Q: The target is an ArsR family transcriptional regulator from a Candidatus Bathyarchaeota archaeon, possibly just one domain of it.

Target sequence: MSVKTWKFQPLQMVIIEFLEKKGSLTDIELLEALKFSSLYKDLSFNELNKVLMRMEIGGLIFVSPLTKGRRLVQLNKK

Starting nanobody: QVQLVESGGGLVQAGGSLRLSCAASGFTDGNYNLAWYRQAPGKEREWVAAIFRGRGGTKYADSVKGRFTISRDNAKNTVYLQMNSLKPEDTAVYYCYVALVREYWGQGTQVTVSA

Modelled complex:
Amino acid sequence: MSVKTWKFQPLQMVIIEFLEKKGSLTDIELLEALKFSSLYKDLSFNELNKVLMRMEIGGLIFVSPLTKGRRLVQLNKK
Amino acid sequence: QVQLVESGGGLVQAGGSLRLSCAASGFTDGNYNLAWYRQAPGKEREWVAAIFRGRGGTKYADSVKGRFTISRDNAKNTVYLQMNSLKPEDTAVYYCYVALVREYWGQGTQVTVSA
Repeated sequence: MSVKTWKFQPLQMVIIEFLEKKGSLTDIELLEALKFSSLYKDLSFNELNKVLMRMEIGGLIFVSPLTKGRRLVQLNKK
Repeated sequence: QVQLVESGGGLVQAGGSLRLSCAASGFTDGNYNLAWYRQAPGKEREWVAAIFRGRGGTKYADSVKGRFTISRDNAKNTVYLQMNSLKPEDTAVYYCYVALVREYWGQGTQVTVSA
């Protein structure tokens, strides 16, 4: 969205912006960053994981295992 | 036109096996990521397994790891989900899913696991 509706950015676009700025984030760090905003303050881990899987299937991100069930989220560069 | 058609669903006893197929057509090169999702009555659609193009490998939801295997036959442009050690909790409509320019879903195939 480019004009008066820019405040309704899709969650996927916000995730991409965070990853562009930080390089990579763990799933916990990403959730915390998103929940800092009032728009996503009630976002659950379950909801985030659903979006991340959709993004990964779509080729936008790469999600890799880390320790203790944590996951690292990175942009999928070509 | 891009089309995804699932098959192989049915009624099976707990502990049994089924193999689902997702025939993909309309893709120009056949090299794409594909995922299986499932939806039980009254529940949200949930991810089950994915197979990634190239050397991307496979991923599984924790609830199906060790029991389900996703594989691809590029010659037939078909992705399979081998479901072993089936449980009543696996009862659902199973959908294949591809995201490219847009999202594509198959029509679904019913899997029913009786006790």

A: All structures and binding outcomes here are computer predictions, not measurements.

Q: Numbering sequentially along each chain, the first step makes Asn33Arg, Lys59Arg and Ala99Thr in the binder. What happens?

A: Binder Asn33 and Ala99 rest against target Ile57, with Asn33 hydrogen-bonding to its backbone. Binder Lys59 forms a salt bridge with target Glu56 and a hydrogen bond to the backbone of target Val63. Predicted affinity falls sharply, and no reliable pose emerges. No single mutation can be blamed.

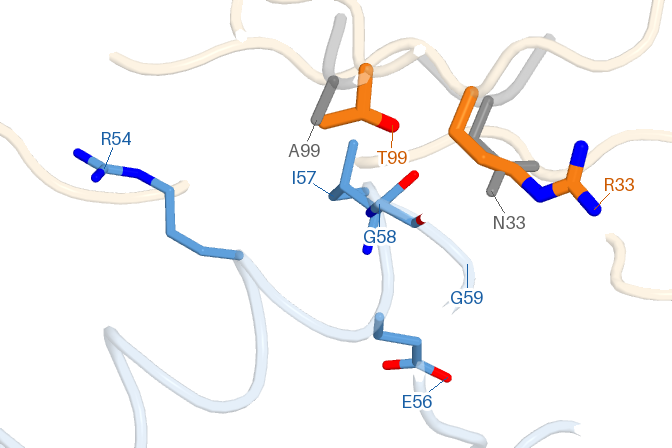
Asn33Arg and Ala99Thr are overlaid on the baseline pose near target Glu56, Ile57 and Gly58, with old side chains gray, new ones orange and target residues blue. The close-ups each come from a single predicted structure, whose polar contacts are dashed; only those that persist from model to model count as bonds in the text.

Q: What about Asn33Ile alone, in CDR1?

A: Asn33 offers target Ile57 both packing and a hydrogen bond. The modelled interaction gets much weaker, with no dependable placement. Isoleucine's side chain cannot hydrogen-bond, which may explain the loss.

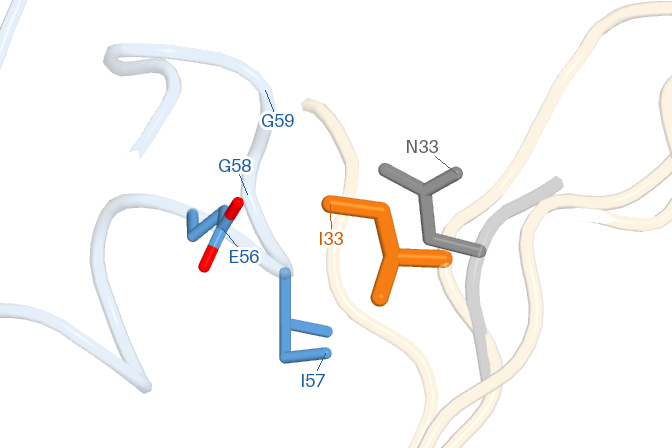
Asn33Ile is overlaid on the baseline pose beside target Glu56, Ile57 and Gly58.

Q: And Ala50Phe, Lys59Pro and Tyr97Asp together?

A: Binder Ala50 grazes target Ile57, Lys59 holds target Glu56 and Val63, and Tyr97 lies against target Arg54 and Ile57. This variant is far inferior by the score, and its position is uncertain. Crowding, lost polar bonds or lost aromatic packing could each contribute.

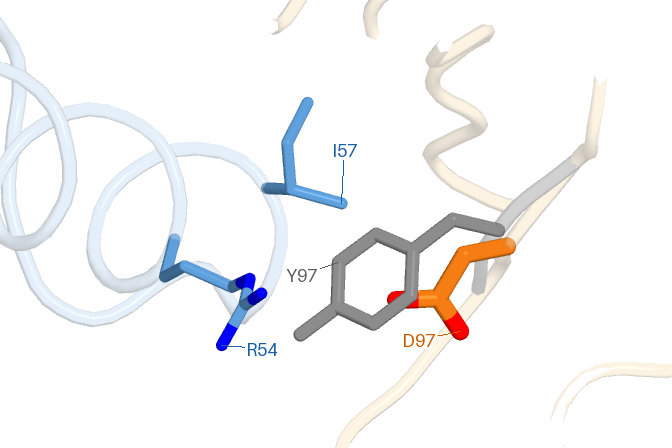
Tyr97Asp is overlaid on the baseline pose with target Arg54 and Ile57.

Q: How does Asn33Phe fare?

A: It replaces the amide bonded to target Ile57's backbone. The predicted effect is strongly negative, leaving no trustworthy pose. Like isoleucine, phenylalanine cannot supply that bond, so hydrophobic surface seems a poor substitute here.

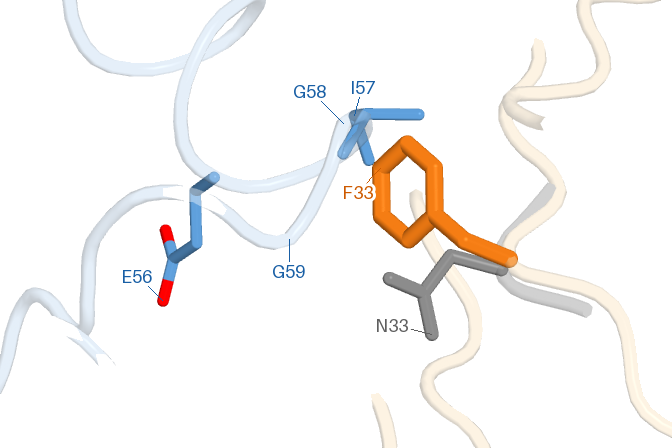
Asn33Phe is overlaid on the baseline pose near target Glu56, Ile57 and Gly58.

Q: What does Glu103Trp do in CDR3?

A: Binder Glu103 forms a salt bridge with target Arg54. Predicted affinity drops steeply, and the complex is poorly defined. Tryptophan can stack against arginine, but here that apparently cannot replace an opposite charge.

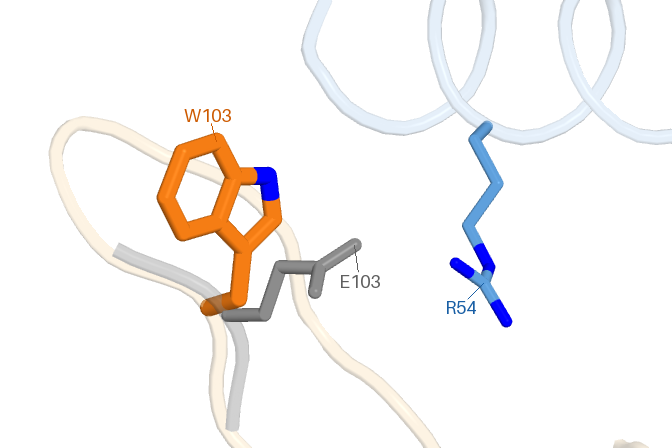
Glu103Trp is overlaid on the baseline pose beside target Arg54.

Q: And Tyr97Trp, one aromatic for another?

A: Binder Tyr97 nestles against target Arg54 and Ile57, on a helix. The modelled interaction weakens greatly, with no convincing pose. The larger ring may not fit the space that tyrosine fills.

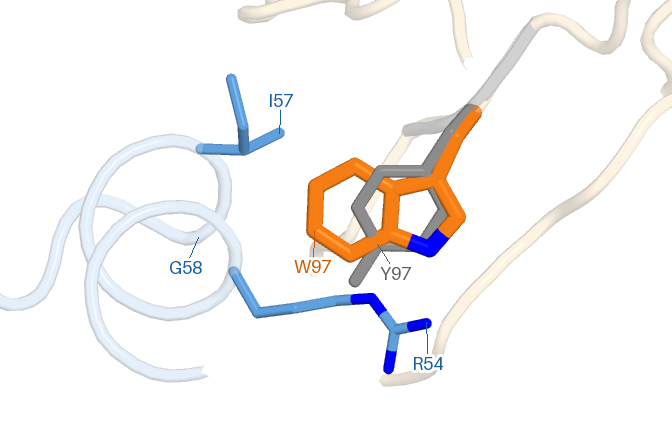
Tyr97Trp is overlaid on the baseline pose with target Arg54, Ile57 and Gly58.

Q: What comes of Ala99Pro?

A: The methyl group of Ala99, in the binder's CDR3, touches target Ile57. By the score, proline is much inferior, and the binder finds no clear position. Proline restricts the backbone and removes its amide hydrogen, possibly distorting the loop.

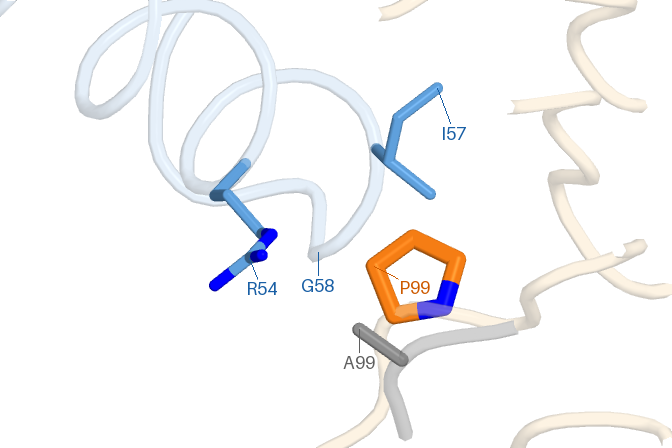
Ala99Pro is overlaid on the baseline pose near target Arg54, Ile57 and Gly58.

Q: Suppose Ala35Ser, Arg53Pro and Ala99Tyr come together?

A: Binder Ala35 and Ala99 both meet target Ile57, while binder Arg53 has no lasting contact. Predicted affinity falls a long way, and no credible pose remains. Added polarity or bulk beside Ile57 could be responsible, as could a stiffened CDR2.

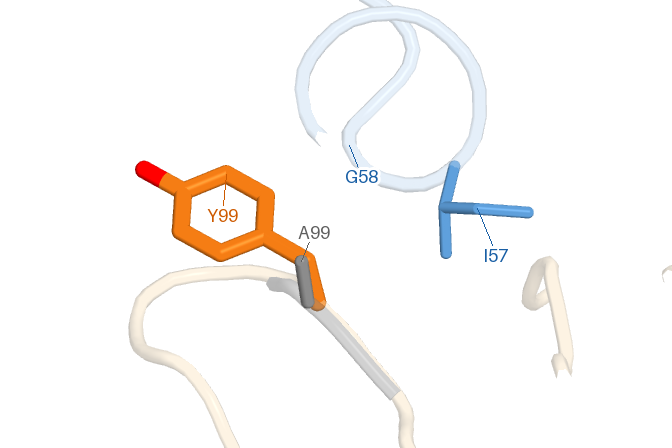
Ala99Tyr is overlaid on the baseline pose beside target Ile57 and Gly58.

Q: How about Ala99Lys?

A: It replaces the methyl against target Ile57 with a long, charged chain. Predicted affinity is essentially unchanged, so the starting design remains the baseline. Lys99 lies against target Gly58 instead. Its flexibility probably lets it trade one contact for another.

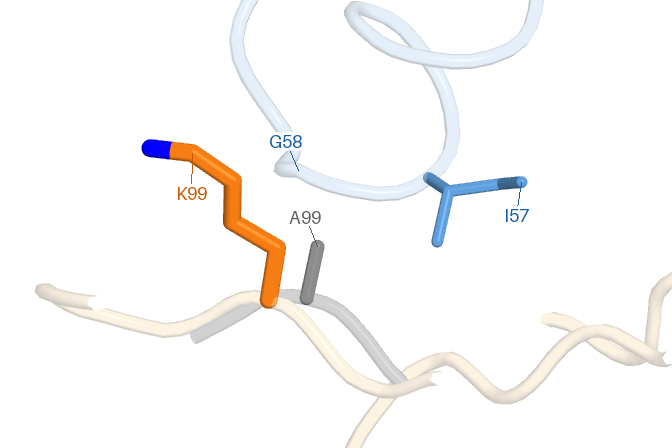
Ala99Lys is shown with target Ile57 and Gly58.

Q: What follows from Lys59Ala, in CDR2?

A: Binder Lys59 links target Glu56 on the helix with Val63 on a strand. The predicted effect is heavily negative, without a reliable pose. Alanine has neither the reach nor the charge, and this isolated mutation suggests that the lysine is an anchor.

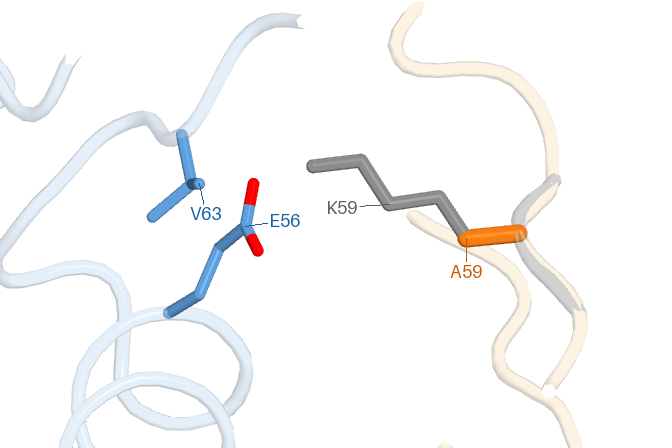
Lys59Ala is overlaid on the baseline pose with target Glu56 and Val63.

Q: And the combination of Ala35Val, Phe52Asp and Glu103Tyr?

A: These binder residues contact target Ile57, Glu56 and Arg54, respectively. The modelled interaction becomes far weaker, and its geometry is unresolved. Asp52 might repel Glu56, and Tyr103 cannot keep the salt bridge, but their effects cannot be separated from that of Val35.

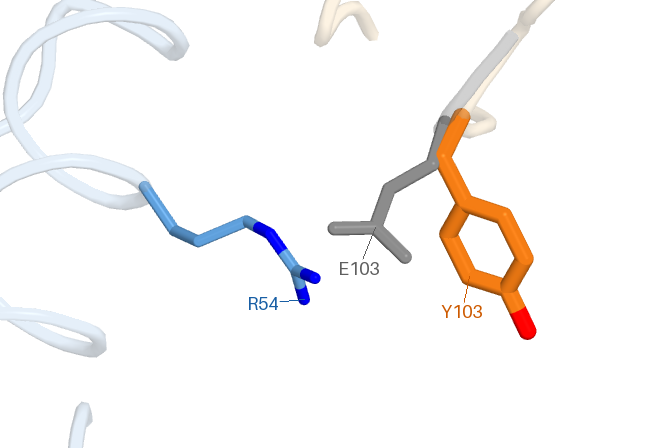
Glu103Tyr is overlaid on the baseline pose next to target Arg54.

Q: What about Ala35Met, Phe52Ala and Lys59Val?

A: Binder Ala35 sits against target Ile57, Phe52 against Glu56, and Lys59 bonds to Glu56 and Val63. The result is greatly inferior by the score, with no settled pose. Losing the lysine might suffice, given Lys59Ala, though the other mutations may also matter.

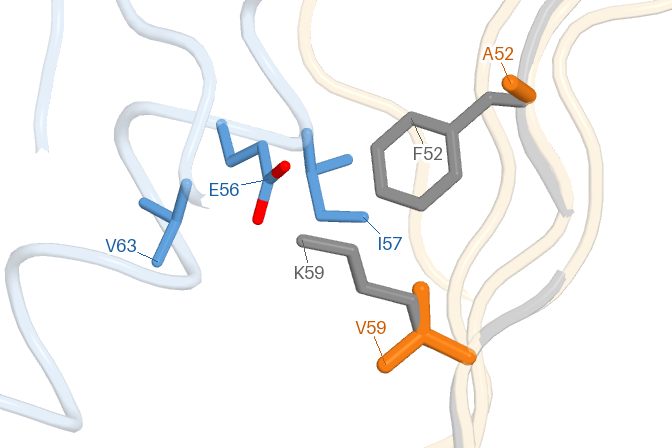
Lys59Val and Phe52Ala are overlaid on the baseline pose with target Glu56, Ile57 and Val63.

Q: What does Ala99Gly do?

A: It removes the methyl touching target Ile57. Predicted affinity plunges, and the binder cannot be placed dependably. Since lysine is tolerated but glycine and proline are not, this position may need a side chain and ordinary backbone flexibility.

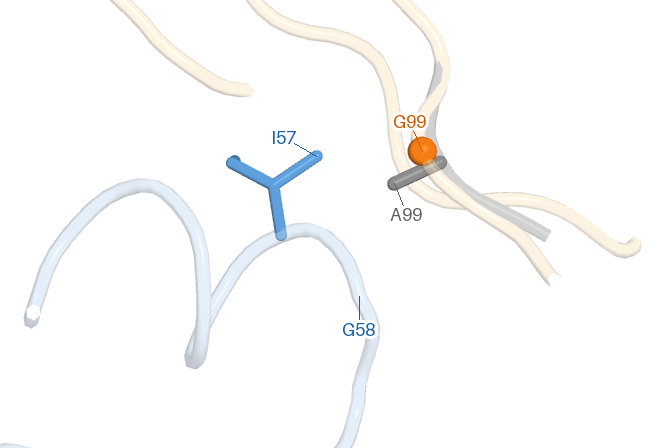
Ala99Gly is overlaid on the baseline pose near target Ile57 and Gly58.

Q: And Gly54Lys, in CDR2?

A: Binder Gly54 has no persistent contact with the target. Predicted affinity rises, and this variant becomes the baseline. Lys54 sits near target Lys78, a like-charge pairing that does not explain the gain. However, neighbouring binder Arg55 now leans on target Phe62, so replacing the flexible glycine may favor a more useful loop shape.

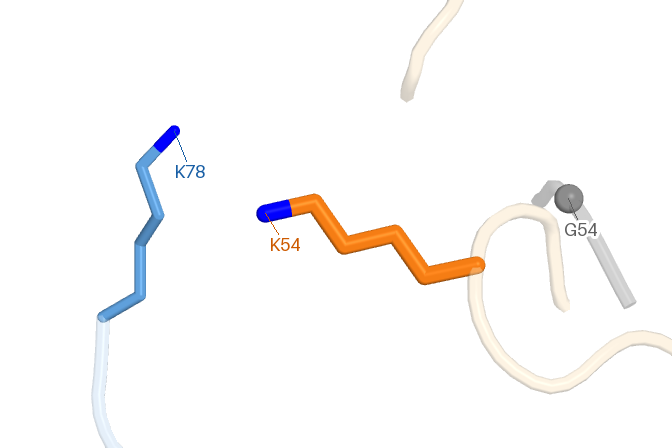
Gly54Lys is shown with target Lys78.

Q: On that baseline, what do Arg53Val, Ala99Asn and Leu100Arg do?

A: Binder Arg53 and Leu100 make no consistent contact, and Ala99 now only brushes target Ile57 and Gly58. The modelled interaction gets stronger, and all three mutations join Gly54Lys in the baseline.

Asn99 hydrogen-bonds to the backbone of target Arg54 and fits against Ile57 and Gly58, while Val53 and Arg100 have no stable contacts. Binder Phe52 gains packing with target Ile57. In exchange, binder Tyr37 loses its contact with Ile57, and Asn33 loses a hydrogen bond that the previous baseline makes to target Glu56's backbone. A compact amide plausibly suits a spot with accessible backbone, but this step does not isolate Asn99's contribution.

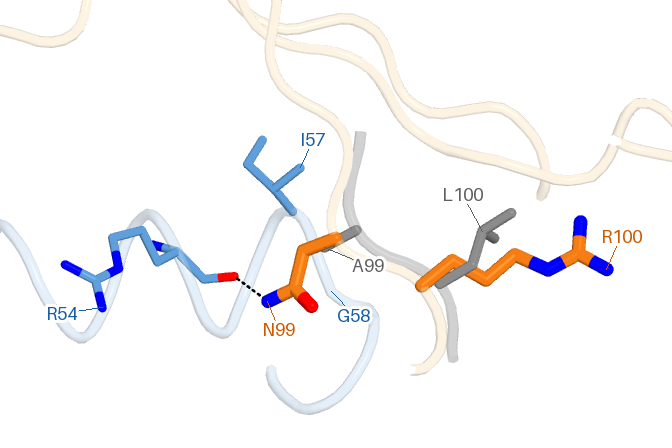
Ala99Asn and Leu100Arg are shown with target Arg54, Ile57 and Gly58.

Q: How do Phe52Leu, Tyr97Asp and Glu103Asp fare?

A: Binder Phe52 covers target Glu56 and Ile57, Tyr97 meets Arg54 and Ile57, and Glu103 pairs with Arg54. The predicted effect is severely negative, with no secure pose, so the baseline stays. Losing the aromatic rings or shortening the acid could be the cause, even though more negative charge might seem to suit Arg54.

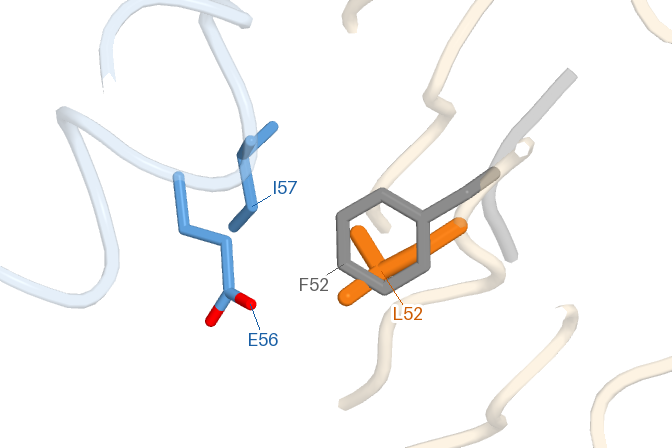
Phe52Leu is shown with target Glu56 and Ile57.

Q: Which design is best overall?

A: The one carrying Arg53Val, Gly54Lys, Ala99Asn and Leu100Arg. Its predicted affinity is far above the starting design's, although confidence in the modelled interface is only moderate.

Its sequence: QVQLVESGGGLVQAGGSLRLSCAASGFTDGNYNLAWYRQAPGKEREWVAAIFVKRGGTKYADSVKGRFTISRDNAKNTVYLQMNSLKPEDTAVYYCYVNRVREYWGQGTQVTVSA

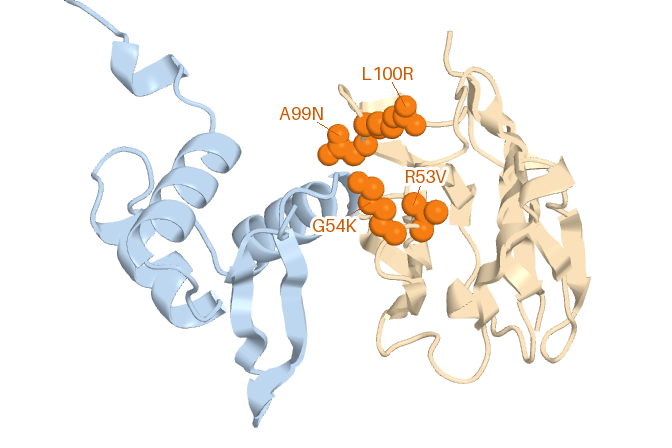
The whole final complex is shown with the target pale blue, the binder pale orange and the side chains that differ from the start as orange spheres.

Q: What does this target want from a binder?

A: The predictions favor a close fit around target Ile57, supplied by binder Asn33, Ala35, Phe52, Tyr97 and Asn99. Small amides suit positions 33 and 99, where they bond to the target backbone, and tyrosine suits 97 better than tryptophan.

Around that center, they favor complementary charges: binder Glu103 for target Arg54, and binder Lys59 for target Glu56, with its additional bond to Val63's backbone. Binder Arg55 also pairs with Glu56 and touches target Phe62, a contact that appears with lysine at binder position 54. In the framework, Glu44 pairs with target Lys50 and Trp47 rests on target Met53, though no step tests these.

The predictions argue against hydrophobic replacements for binder Asn33, a larger ring at 97, glycine or proline at 99, and removing the charge at 59 or 103. They favor keeping those anchors while varying loop positions that make little contact.